The binder covered a mostly helical surface of the excreted virulence factor EspC, together with a few neighbouring loop residues. That surface mixed hydrophobic side chains with acidic and basic ones, and the binder was an antibody Fv. All structures and binding effects described here came from computation, not measurement.

Target sequence: MLEEKLDTLSQMMAQHMARPFPPGFRGLNIEDEDMVMLDADAYGWATRVLKGPLSAQYRSGLAQLTLACERVLPAIDDQYAAQYYEHVHDMVVLAAEIESLREK

Starting design: VH: QVHLVQSGAEVKKPGASVKVSCKASGYTFLIYFIHWVRQAPGQRLEWMGWILPYYGYERYSQKFQDRVTITRDTSASTAYMELSSLRSEDTAVYYCALSEGDDFNSPFEIWGQGTMVTVSS VL: DIVMTQSPDSLAVSLGERATINCKSSQNLLDKNNYGHALAWYQQKPGQPPKLLFYWISTRASGVPDRFSGSGSGTDFTLTISSLQAEDVAVYYCHQANRYSSTFGGGTKVEIK

Folding the sequences together gives this model.
């Protein structure tokens, strides 16, 4: 159900904001991604999806974000950081699922 | 409704520093980029840098990186721009502006009213 | 840095006539890694902050009148006012909104002839 997925996304974003950003990741690049910017972009896109359907312009940005998360995750050695960015990836995937349902 | 309110005009001598504040209301302060942009009289707008308040993470333009410091106080929903070693050519209106924290190249949607900084002997 | 070049520097147009403002970037703004085509337009009146008109070349900001339109691609961009009104007297700026190296055009002053 779309409503259930929106509620889940909202809960995941609140959980995300409650977690401290991983120590040592400010200024770190992994697989050509700035780890702060990846996090901030994921949160921003999830926020837009909660506000309503994305336009086509925004939708391709969400797809690029998903690919970026998939590139960085295998390269994260720290267990806390890995869990943190796995949650980031899960938010982006759920946001993409919601947008897919909105497209029919 | 989102609003940005900046501190008042400043008159400074060469070699001094100035710190301009930008108080945000009507939104969650943490999730937007706060940019600083200046405009000297009759000249184009110049981007100076931004801060992501949640992270306390900032980026500066190459031109200003040696003299500008951007900070925030999250409890006051306020960002600050400090420019050091002032020169007469730093006389300008300094603006803060918001862009969304989404992934790509968002426009500056909301602007503060501007703060005139005059540098003279 | 991407250089943004506007033309003309100033433009005098009769009320109700078309005003056309051009902006050229030194690099293609359609890089696939820069979604939204990094191009925005702002209106600025004396003593006021800039006001967003368009972003991503042709996406209209809220409250912007229908007489304004944004177009272009690659390195060449245009802001058009189809029927100039008195309140449209201002300076107009293009902006490449790259978060790491954002730059503005030199501005185009629009006046009533």
């Amino acid at each position: 159900m779309l409503e259930e997925k929106l509620d889940t996304l909202s809960q995941m974003m609140a959980q995300h904001m409650a977690r401290p950003f991983p120590p040592g990741f400010r200024g770190l690049n992994i697989e050509d991604e700035d780890m702060v910017m990846l996090d901030a972009d994921a949160y921003g896109w999830a926020t837009r999806v909660l506000k309503g359907p994305l336009s086509a312009q925004y939708r391709s940005g969400l797809a690029q974000l998903t690919l970026a998360c998939e590139r960085v995750l295998p390269a994260i050695d720290d267990q806390y950081a890995a869990q943190y960015y796995e949650h980031v990836h899960d938010m982006v995937v759920l946001a993409a699922e919601i947008e897919s349902l909105r497209e029919k | 409704q989102v609003h940005l309110v900046q501190s008042g005009a400043e008159v400074k001598k060469p070699g001094a520093s100035v710190k301009v504040s930008c108080k945000a209301s009507g939104y969650t302060f943490l999730i937007y980029f706060i940019h600083w942009v200046r405009q000297a009289p009759g000249q184009r707008l110049e981007w100076m840098g931004w801060i992501l308040p949640y992270y306390g993470y900032e980026r500066y333009s190459q031109k200003f990186q040696d003299r500008v410091t951007i900070t925030r106080d999250t409890s006051a929903s306020t960002a600050y721009m400090e420019l050091s070693s002032l020169r007469s050519e730093d006389t300008a209106v300094y603006y803060c502006a918001l862009s969304e924290g989404d992934d790509f190249n968002s426009p500056f949607e909301i602007w503060g009213q501007g703060t005139m900084v005059t540098v003279s002997s | 840095d991407i250089v943004m070049t506007q033309s003309p520097d100033s433009l005098a147009v009769s009320l109700g006539e078309r005003a056309t403002i051009n902006c050229k970037s030194s690099q293609n703004l359609l890089d696939k890694n820069n979604y939204g085509h990094a191009l925005a337009w702002y209106q600025q009146k004396p003593g006021q902050p800039p006001k967003l008109l368009f972003y991503w070349i042709s996406t209209r900001a809220s409250g912007v009148p229908d007489r304004f339109s944004g177009s272009g691609s690659g390195t060449d961009f245009t802001l058009t006012i189809s029927s100039l009104q008195a309140e449209d007297v201002a300076v107009y700026y293009c902006h490449q909104a790259n978060r790491y190296s954002s730059t503005f055009g030199g501005g185009t002053k629009v006046e009533i002839k």

Numbering runs sequentially along each chain, without an antibody numbering scheme. Binder residues carry the label VH or VL, and unlabelled residues belong to the target. Each variant was built on the best design so far, called the baseline, and compared with it.

## Variant 1: CDR-H3

Against the target, the form with G to N at position 101 and F to L at position 104, both in VH, was predicted to perform better than the baseline. VH G101 had only grazed the target, whereas the asparagine hydrogen-bonded to the A40 backbone. VH F104 had brushed W45, while the leucine packed against W45, R48 and Y58. VH S106 also gained a hydrogen bond to R48. An amide offers bonding groups that glycine lacks, but neither swap was tested alone. Both were carried forward.

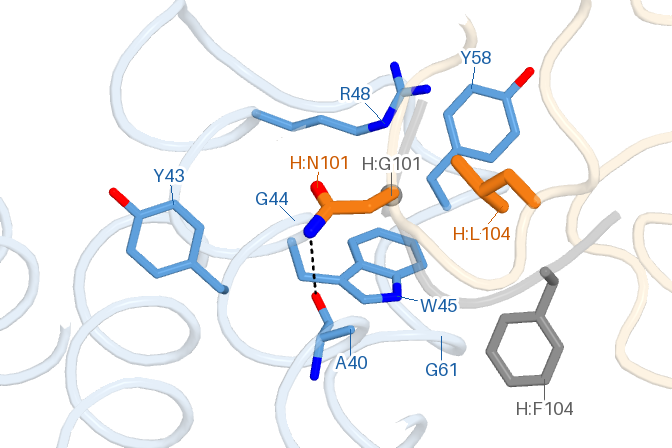
VH G to N at position 101 and F to L at position 104 near A40, W45, R48 and Y58, with old side chains gray, new ones orange and target residues blue. Here and below, any dashes link polar atoms that lie close in one sampled model; the description keeps to bonds found in a majority of the models.

## Variant 2: CDR-H1 and CDR-H2

Following F to D at position 33 and Y to Q at position 57 in VH, predicted binding was sharply reduced. VH F33 had rested on M37, and VH Y57 had lain across R26, G27, D34, V36 and M37, hydrogen-bonding to D34. The variant could not be placed reliably on the target. Losing both rings around M37, and adding an acid near an acidic stretch, were plausible causes. The baseline stayed.

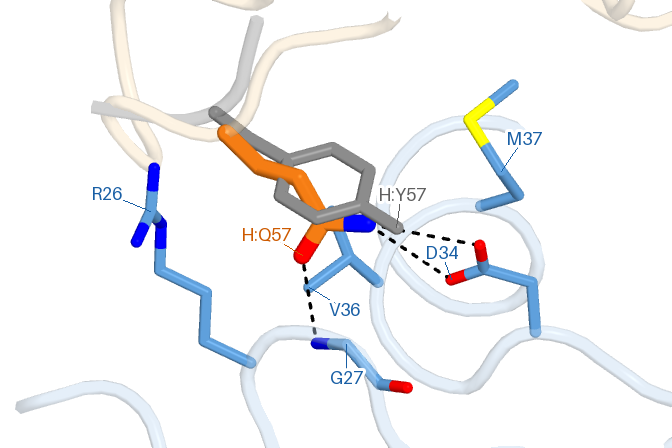
VH Y to Q at position 57, with R26, G27, D34, V36 and M37.

## Variant 3: CDR-H2, CDR-H3 and CDR-L1

With Y to N at position 54 and S to N at position 106 in VH, and Y to D at position 35 in VL, the target was predicted to be held about equally tightly. VH N54 gave up the tyrosine's bond to the R19 backbone and most of its contact with M17. VH N106 preserved the hydrogen bond to R48, as a polar side chain could, and VL position 35 moved its contact from G61 to Q57. Neither tyrosine seemed essential here, but the swaps were not kept.

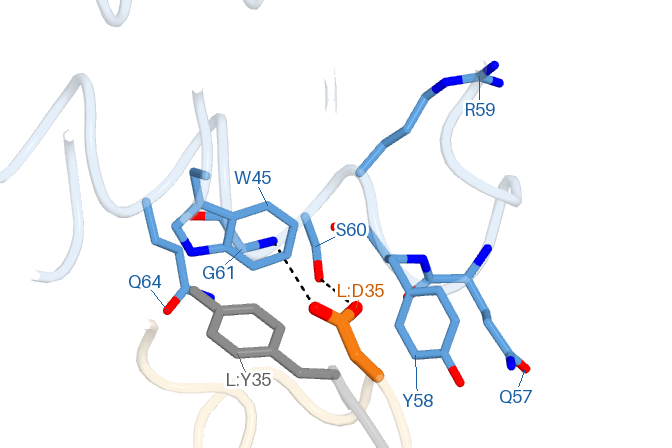
VL Y to D at position 35, with Q57, Y58, S60 and G61.

## Variant 4: CDR-H1, CDR-H2 and CDR-L3

When F to S at position 33 and L to V at position 52 in VH were combined with Y to K at position 100 in VL, modelled recognition deteriorated. VH V52 still packed on M37, but VH S33 and VL K100 lost touch with it. The pose shifted, and despite new contacts with T47 and R48, bonds to R19, A40 and K51 disappeared. Thinner hydrophobic cover over M37 may have let the binder slide. The baseline was retained.

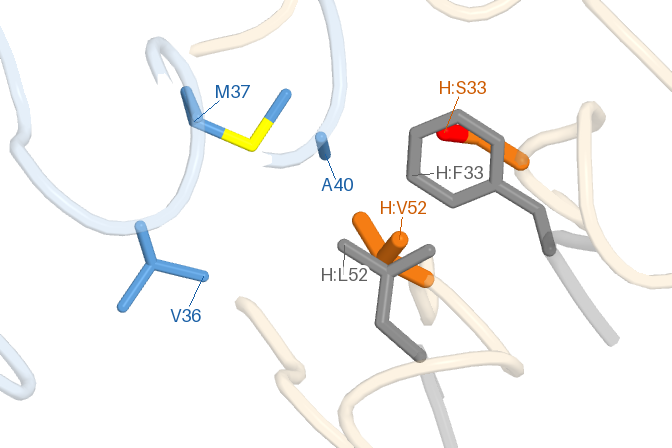
VH F to S at position 33 and L to V at position 52, with V36, M37 and A40.

## Variant 5: CDR-H3

The next swap was D to W at position 103 in VH, and predicted binding worsened. The aspartate had hydrogen-bonded to W45, though it sat close to the like charge of D41. Tryptophan removed that repulsion and packed on W45, but the hydrogen bond went, as did the contacts of VH L104 and VH S106 with R48. The bulky ring probably disturbed the loop, and it was not adopted.

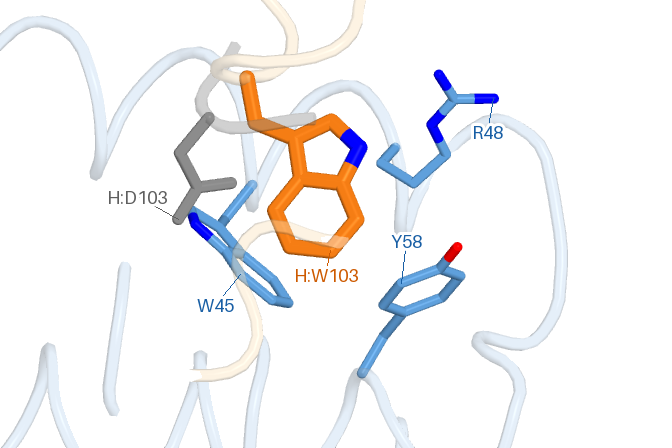
VH D to W at position 103 near W45, R48 and Y58, with the old binder laid onto the new pose.

## Variant 6: CDR-H2 and CDR-L1

The form with Y to E at position 54 in VH and N to S at position 34 in VL was predicted to perform worse than the baseline, which stayed. VH E54 lost the bond to R19 and scarcely reached M17, while VL position 34 traded a glancing contact with Q57 for one with S60. VH Y55 also lost its bond to the A40 backbone. Since asparagine had been tolerated at VH position 54, the new charge was a likelier culprit than the missing ring.

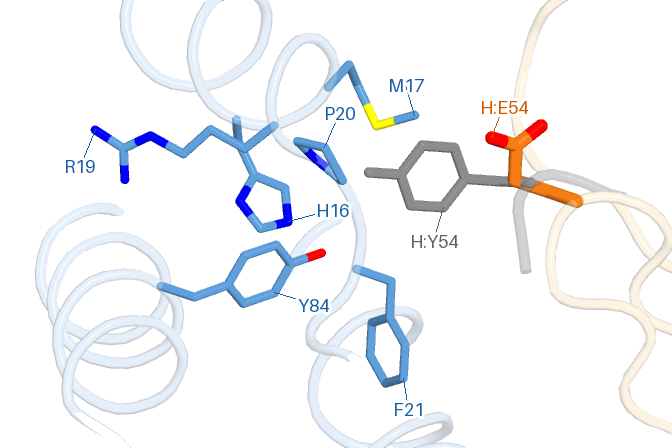
VH Y to E at position 54, with H16, M17, R19 and F21.

## Variant 7: CDR-H2, CDR-H3 and CDR-L1

Following L to A at position 52 and L to Y at position 104 in VH, with Y to F at position 35 in VL, computed binding fell steeply. VH A52, a much shorter side chain, no longer reached M37. VH Y104 left W45, R48 and Y58 for M37 and D41, and VH D103 lost its bond to W45. VL F35 added W45, Q64 and L65 to its contact with G61, but that apparently did not offset the other changes. None was kept.

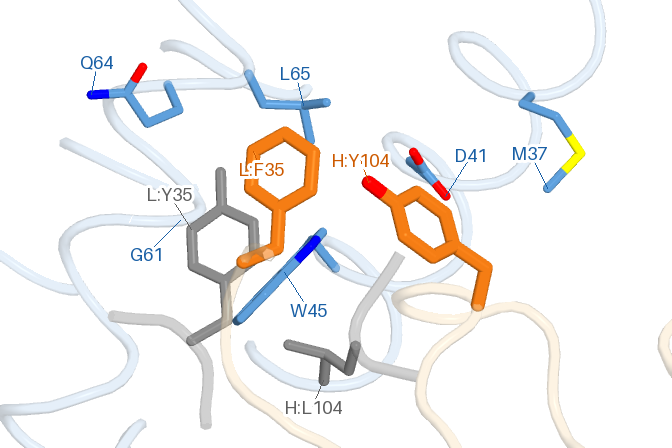
VH L to Y at position 104 and VL Y to F at position 35 near M37, D41, W45 and L65, with the old binder laid onto the new pose.

## Variant 8: all three VH loops

With I to P at position 31, R to M at position 59 and N to D at position 101 in VH, the target was predicted to be held far more weakly. VH P31 kept Y43 but lost M17, and uncharged VH M59 could not replace the arginine's salt bridge to D34. VH D101 abandoned the A40 backbone to pair with K51, while VH E100 and VH D102 lost their bridges to K51 and R48. A further acid seemed only to reshuffle the loop's charge pairs. The baseline stood.

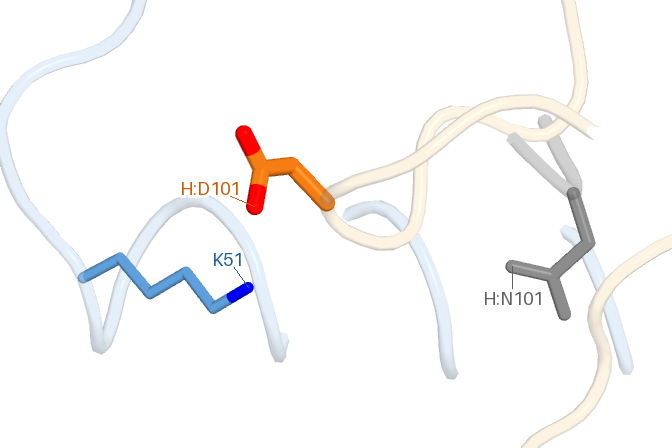
VH N to D at position 101 near K51, with the old binder laid onto the new pose.

## Variant 9: CDR-H1, CDR-H2 and CDR-L1

After F to T at position 33 and G to S at position 56 in VH, and Y to N at position 35 in VL, modelled recognition continued essentially unaltered. VH T33 lost M37, and VL N35 left G61 to skim Y58 and S60. VH S56 kept the hydrogen bond to R26, which used the binder's backbone, and VH N101 gained packing on A40. The ring at VH position 33 was thus dispensable in this combination. The baseline did not change.

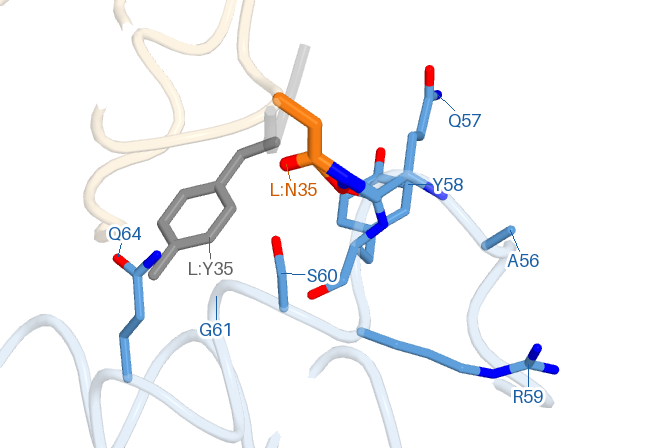
VL Y to N at position 35, with Q57, Y58, S60 and G61.

## Variant 10: CDR-H3 and CDR-L1

This variant paired D to E at position 102 in VH with Y to G at position 35 in VL, and predicted binding worsened. VH E102 touched G44 instead of forming the salt bridge to R48, and VL G35 lost G61. The links from VH E100 to K51 and from VH L104 to W45 also went. Keeping the charge had not kept the bridge, perhaps because the acid's length mattered. Both swaps were dropped.

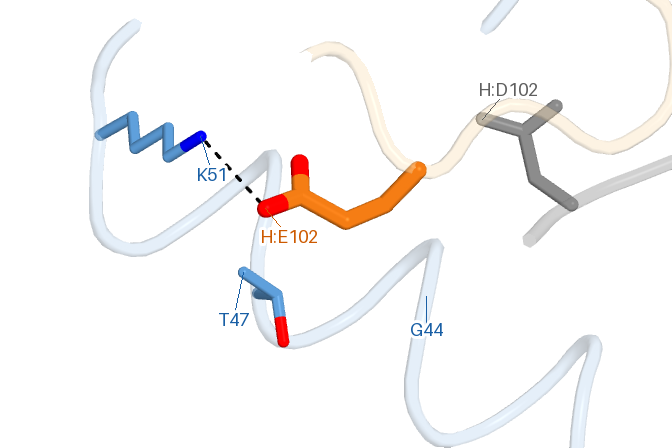
VH D to E at position 102 near G44, T47 and K51, with the old binder laid onto the new pose.

## Variant 11: CDR-H2, CDR-H3 and CDR-L1

The form with Y to T at position 54 and S to V at position 106 in VH, plus Y to F at position 35 in VL, was predicted to perform worse than the baseline and was set aside. VH T54 lost M17 and R19, and valine, having no polar group, could not bond to R48. The salt bridges of VH E100 and VH D102 also vanished. VL F35 spread onto W45 and Q64, but the lost polar contacts probably mattered more.

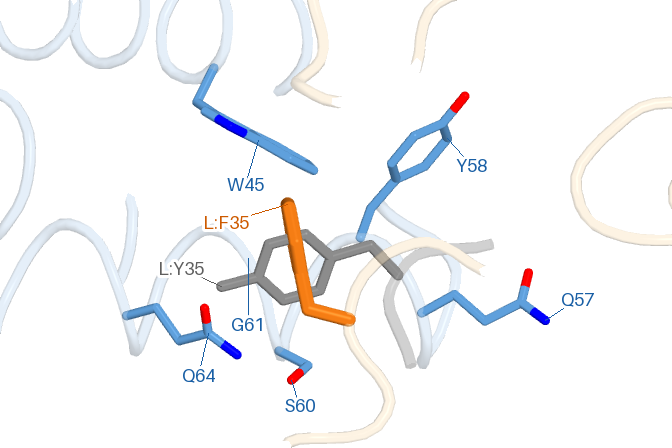
VL Y to F at position 35, with W45, G61 and Q64.

## Variant 12: CDR-H1

Following L to P at position 30 in VH, predicted binding was enhanced. The leucine had packed on M17, while the proline packed on both M17 and Y43. Its compact, nonpolar ring seemed to suit that pair and may also have stiffened the loop. VH Y54 lost its bond to the R19 backbone, which again appeared expendable. This variant became the baseline.

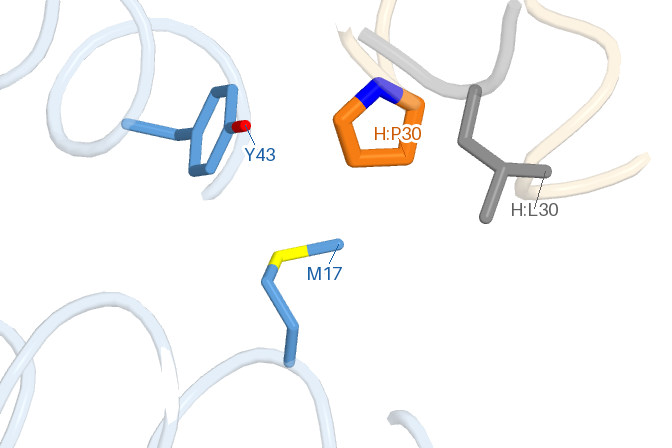
VH L to P at position 30, with M17 and Y43.

## Variant 13: CDR-H1

With F to Y at position 33 in VH, the target was predicted to be held much more weakly. The residue exchanged packing on M37 for a hydrogen bond to D41, and the pose shifted. Although contacts formed elsewhere, VH P30 lost M17 and Y43, and VH Y55 lost its bond to A40. Threonine had been tolerated here, so the likely trouble was a hydroxyl projecting far enough to pull the binder out of register. The phenylalanine stayed.

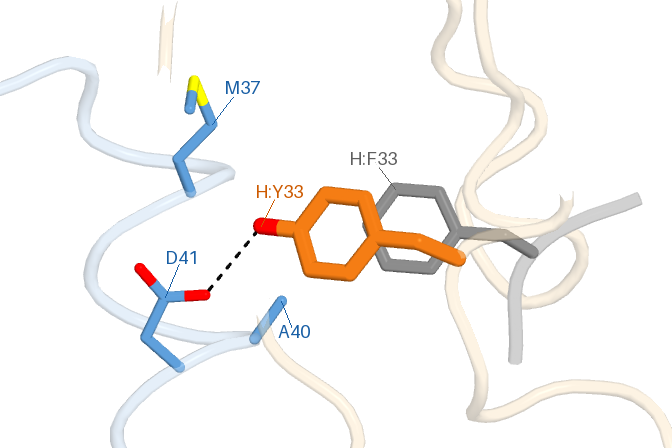
VH F to Y at position 33, with M37, A40 and D41.

## Variant 14: CDR-H1, CDR-H3 and CDR-L2

When F to S at position 29 and L to F at position 104 in VH were made alongside W to R at position 56 in VL, modelled recognition improved. VH L104 had no stable contact in the current baseline, whereas the restored phenylalanine packed against D41, W45, G61 and L65. VH L52 also regained M37. Meanwhile VH S29 gave up T47 and K51, and VL R56 left Y58, merely grazing Q57.

A flat, nonpolar ring plausibly suited the W45 and L65 patch, though the same residue had hardly engaged it in the starting design. No swap could be credited alone, and all three were carried forward.

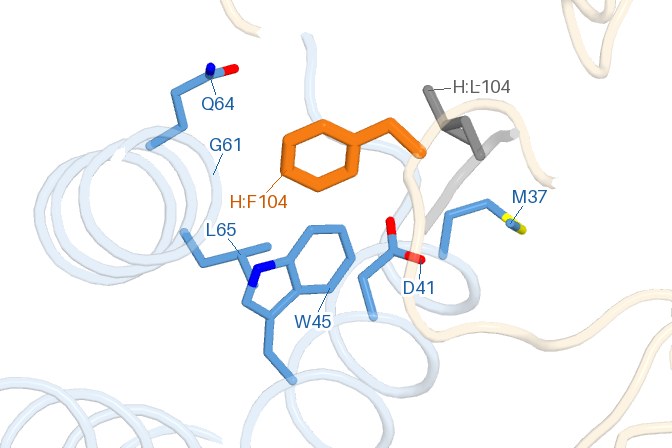
VH L to F at position 104, with D41, W45, G61 and L65.

## Variant 15: CDR-H2, CDR-H3 and CDR-L1

Here the swaps were Y to F at position 57 and F to M at position 104 in VH, with G to A at position 36 in VL, and predicted binding worsened. Lacking a hydroxyl, VH F57 lost the bond to D34, and it also left R26 and G27. The flexible VH M104 held none of the phenylalanine's contacts. VL A36 remained peripheral, while VL R56 approached the like charge of R48. The two VH losses seemed the likeliest causes, and the baseline stayed.

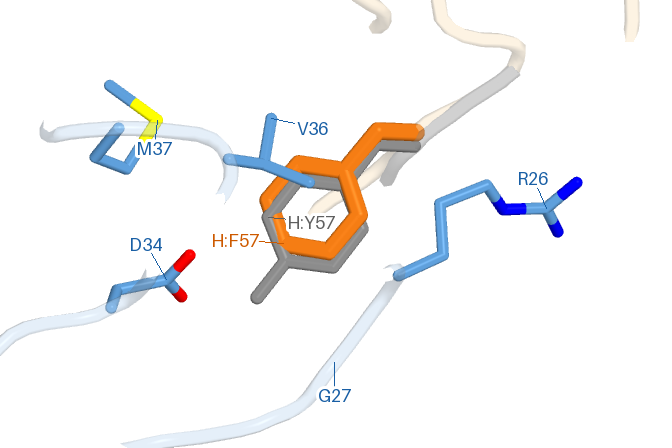
VH Y to F at position 57, with R26, G27, D34, V36 and M37.

## Variant 16: CDR-H2 and CDR-L1

The form with Y to E at position 55 and Y to G at position 57 in VH, and Y to W at position 35 in VL, was predicted to perform far worse than the baseline. No dependable pose emerged. VH Y55 had nestled among F21, V36, D39 and A40, hydrogen-bonding to D39, the A40 backbone and, through its own backbone, R26. VL Y35 had by now settled against W45, Q57, Y58 and G61. Removing both VH rings and placing an acid near D39 probably undid the main anchor. Nothing was kept.

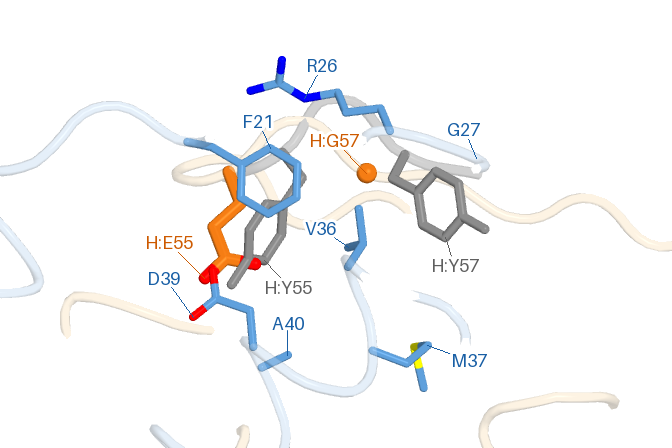
VH Y to E at position 55 and Y to G at position 57, with F21, R26, V36, M37, D39 and A40.

## Variant 17: CDR-H1 and CDR-H2

Following I to L at position 31 and Y to R at position 55 in VH, computed binding was greatly reduced. VH L31 kept Y43 but lost M17. VH R55 formed a salt bridge to D39 and hydrogen bonds to H16, R19 and Y84, yet left V36 and A40. VH P30 lost M17 and Y43, and VH W50 lost M37. The new polar contacts apparently could not repay the lost hydrophobic packing, and the baseline stood.

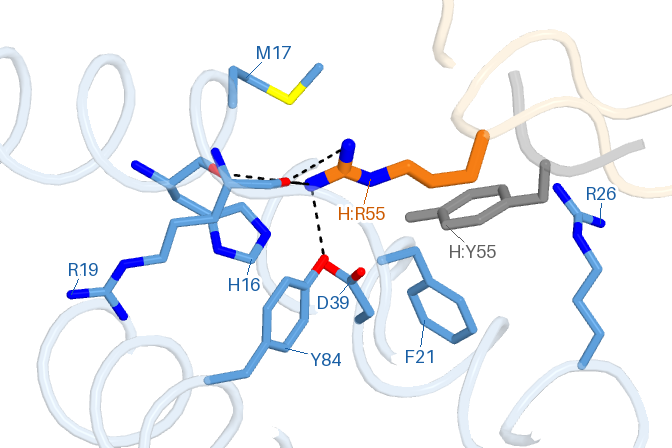
VH Y to R at position 55, with H16, M17, R19, F21, D39 and Y84.

## Variant 18: CDR-H2 and CDR-H3

With G to P at position 56, N to Y at position 101 and D to S at position 102 in VH, the target was predicted to be held more weakly. VH P56 made a backbone hydrogen bond to R26, which the glycine had only brushed. VH Y101 traded the A40 backbone bond for packing on M37 and A40 and a bond to D41. Neutral VH S102 lost the salt bridge to R48, while VH L52 left M37 and VH F104 left G61. The missing bridge and a bulkier loop may both have contributed. The swaps were not kept.

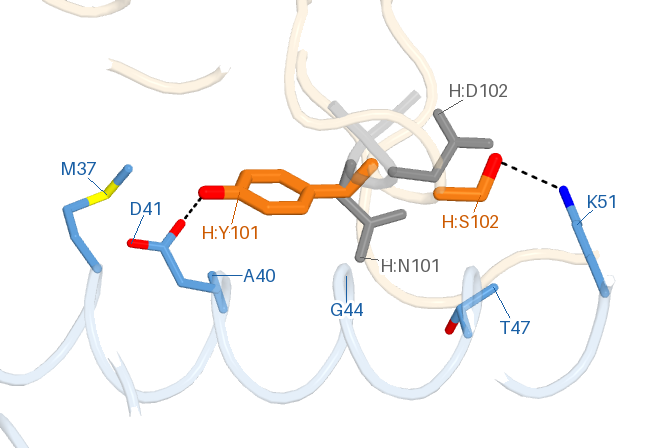
VH N to Y at position 101 and D to S at position 102 near M37, A40, D41 and G44, with the old binder laid onto the new pose.

## What the predictions favored

The best design was variant 14, predicted to bind far better than the start and with a confidently modelled interface. It carried F to S at position 29, L to P at position 30 and G to N at position 101 in VH, and W to R at position 56 in VL. VH position 104 had returned to phenylalanine.

Final design: VH: QVHLVQSGAEVKKPGASVKVSCKASGYTSPIYFIHWVRQAPGQRLEWMGWILPYYGYERYSQKFQDRVTITRDTSASTAYMELSSLRSEDTAVYYCALSENDDFNSPFEIWGQGTMVTVSS VL: DIVMTQSPDSLAVSLGERATINCKSSQNLLDKNNYGHALAWYQQKPGQPPKLLFYRISTRASGVPDRFSGSGSGTDFTLTISSLQAEDVAVYYCHQANRYSSTFGGGTKVEIK

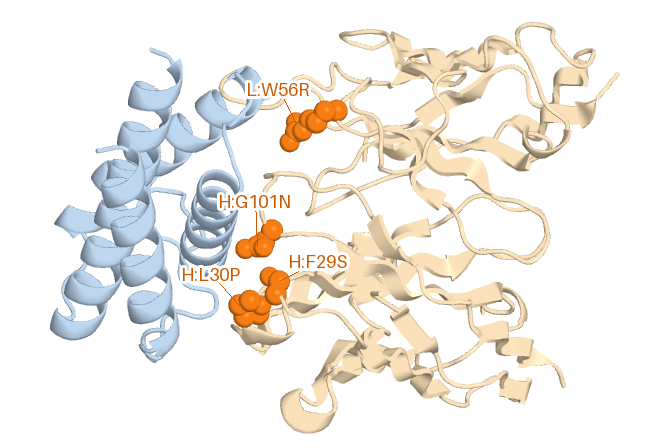
The whole final complex, with the target pale blue, the binder pale orange and side chains that differ from the start as orange spheres.

The predictions favored tyrosines at VH positions 55 and 57, whose rings covered the surface around F21, V36 and M37 while they hydrogen-bonded to D39 and D34. M37 was further enclosed by VH F33, VH W50, VH L52 and VL R99. VH P30 and VH I31 supplied compact nonpolar packing on M17 and Y43, and VH F104 and VL Y35 supplied rings beside W45.

The favored polar contacts were an amide at VH position 101 for the A40 backbone, a short acid at VH position 102 for R48, and arginines at VH position 59 and VL position 99 for D34 and D41. VH D103 ended up hydrogen-bonded to Y58. Most of these preferences were inferred from combined swaps or from contacts alone, while VH position 54 and, in the earlier baseline, VL position 35 showed some tolerance.

The clearest things to avoid were tyrosine at VH position 33 and tryptophan at VH position 103, each unfavorable by itself. More broadly, the predictions disfavored replacing the tyrosines at VH positions 55 and 57, breaking the salt bridge to R48, or gaining a polar contact at the expense of the surrounding packing.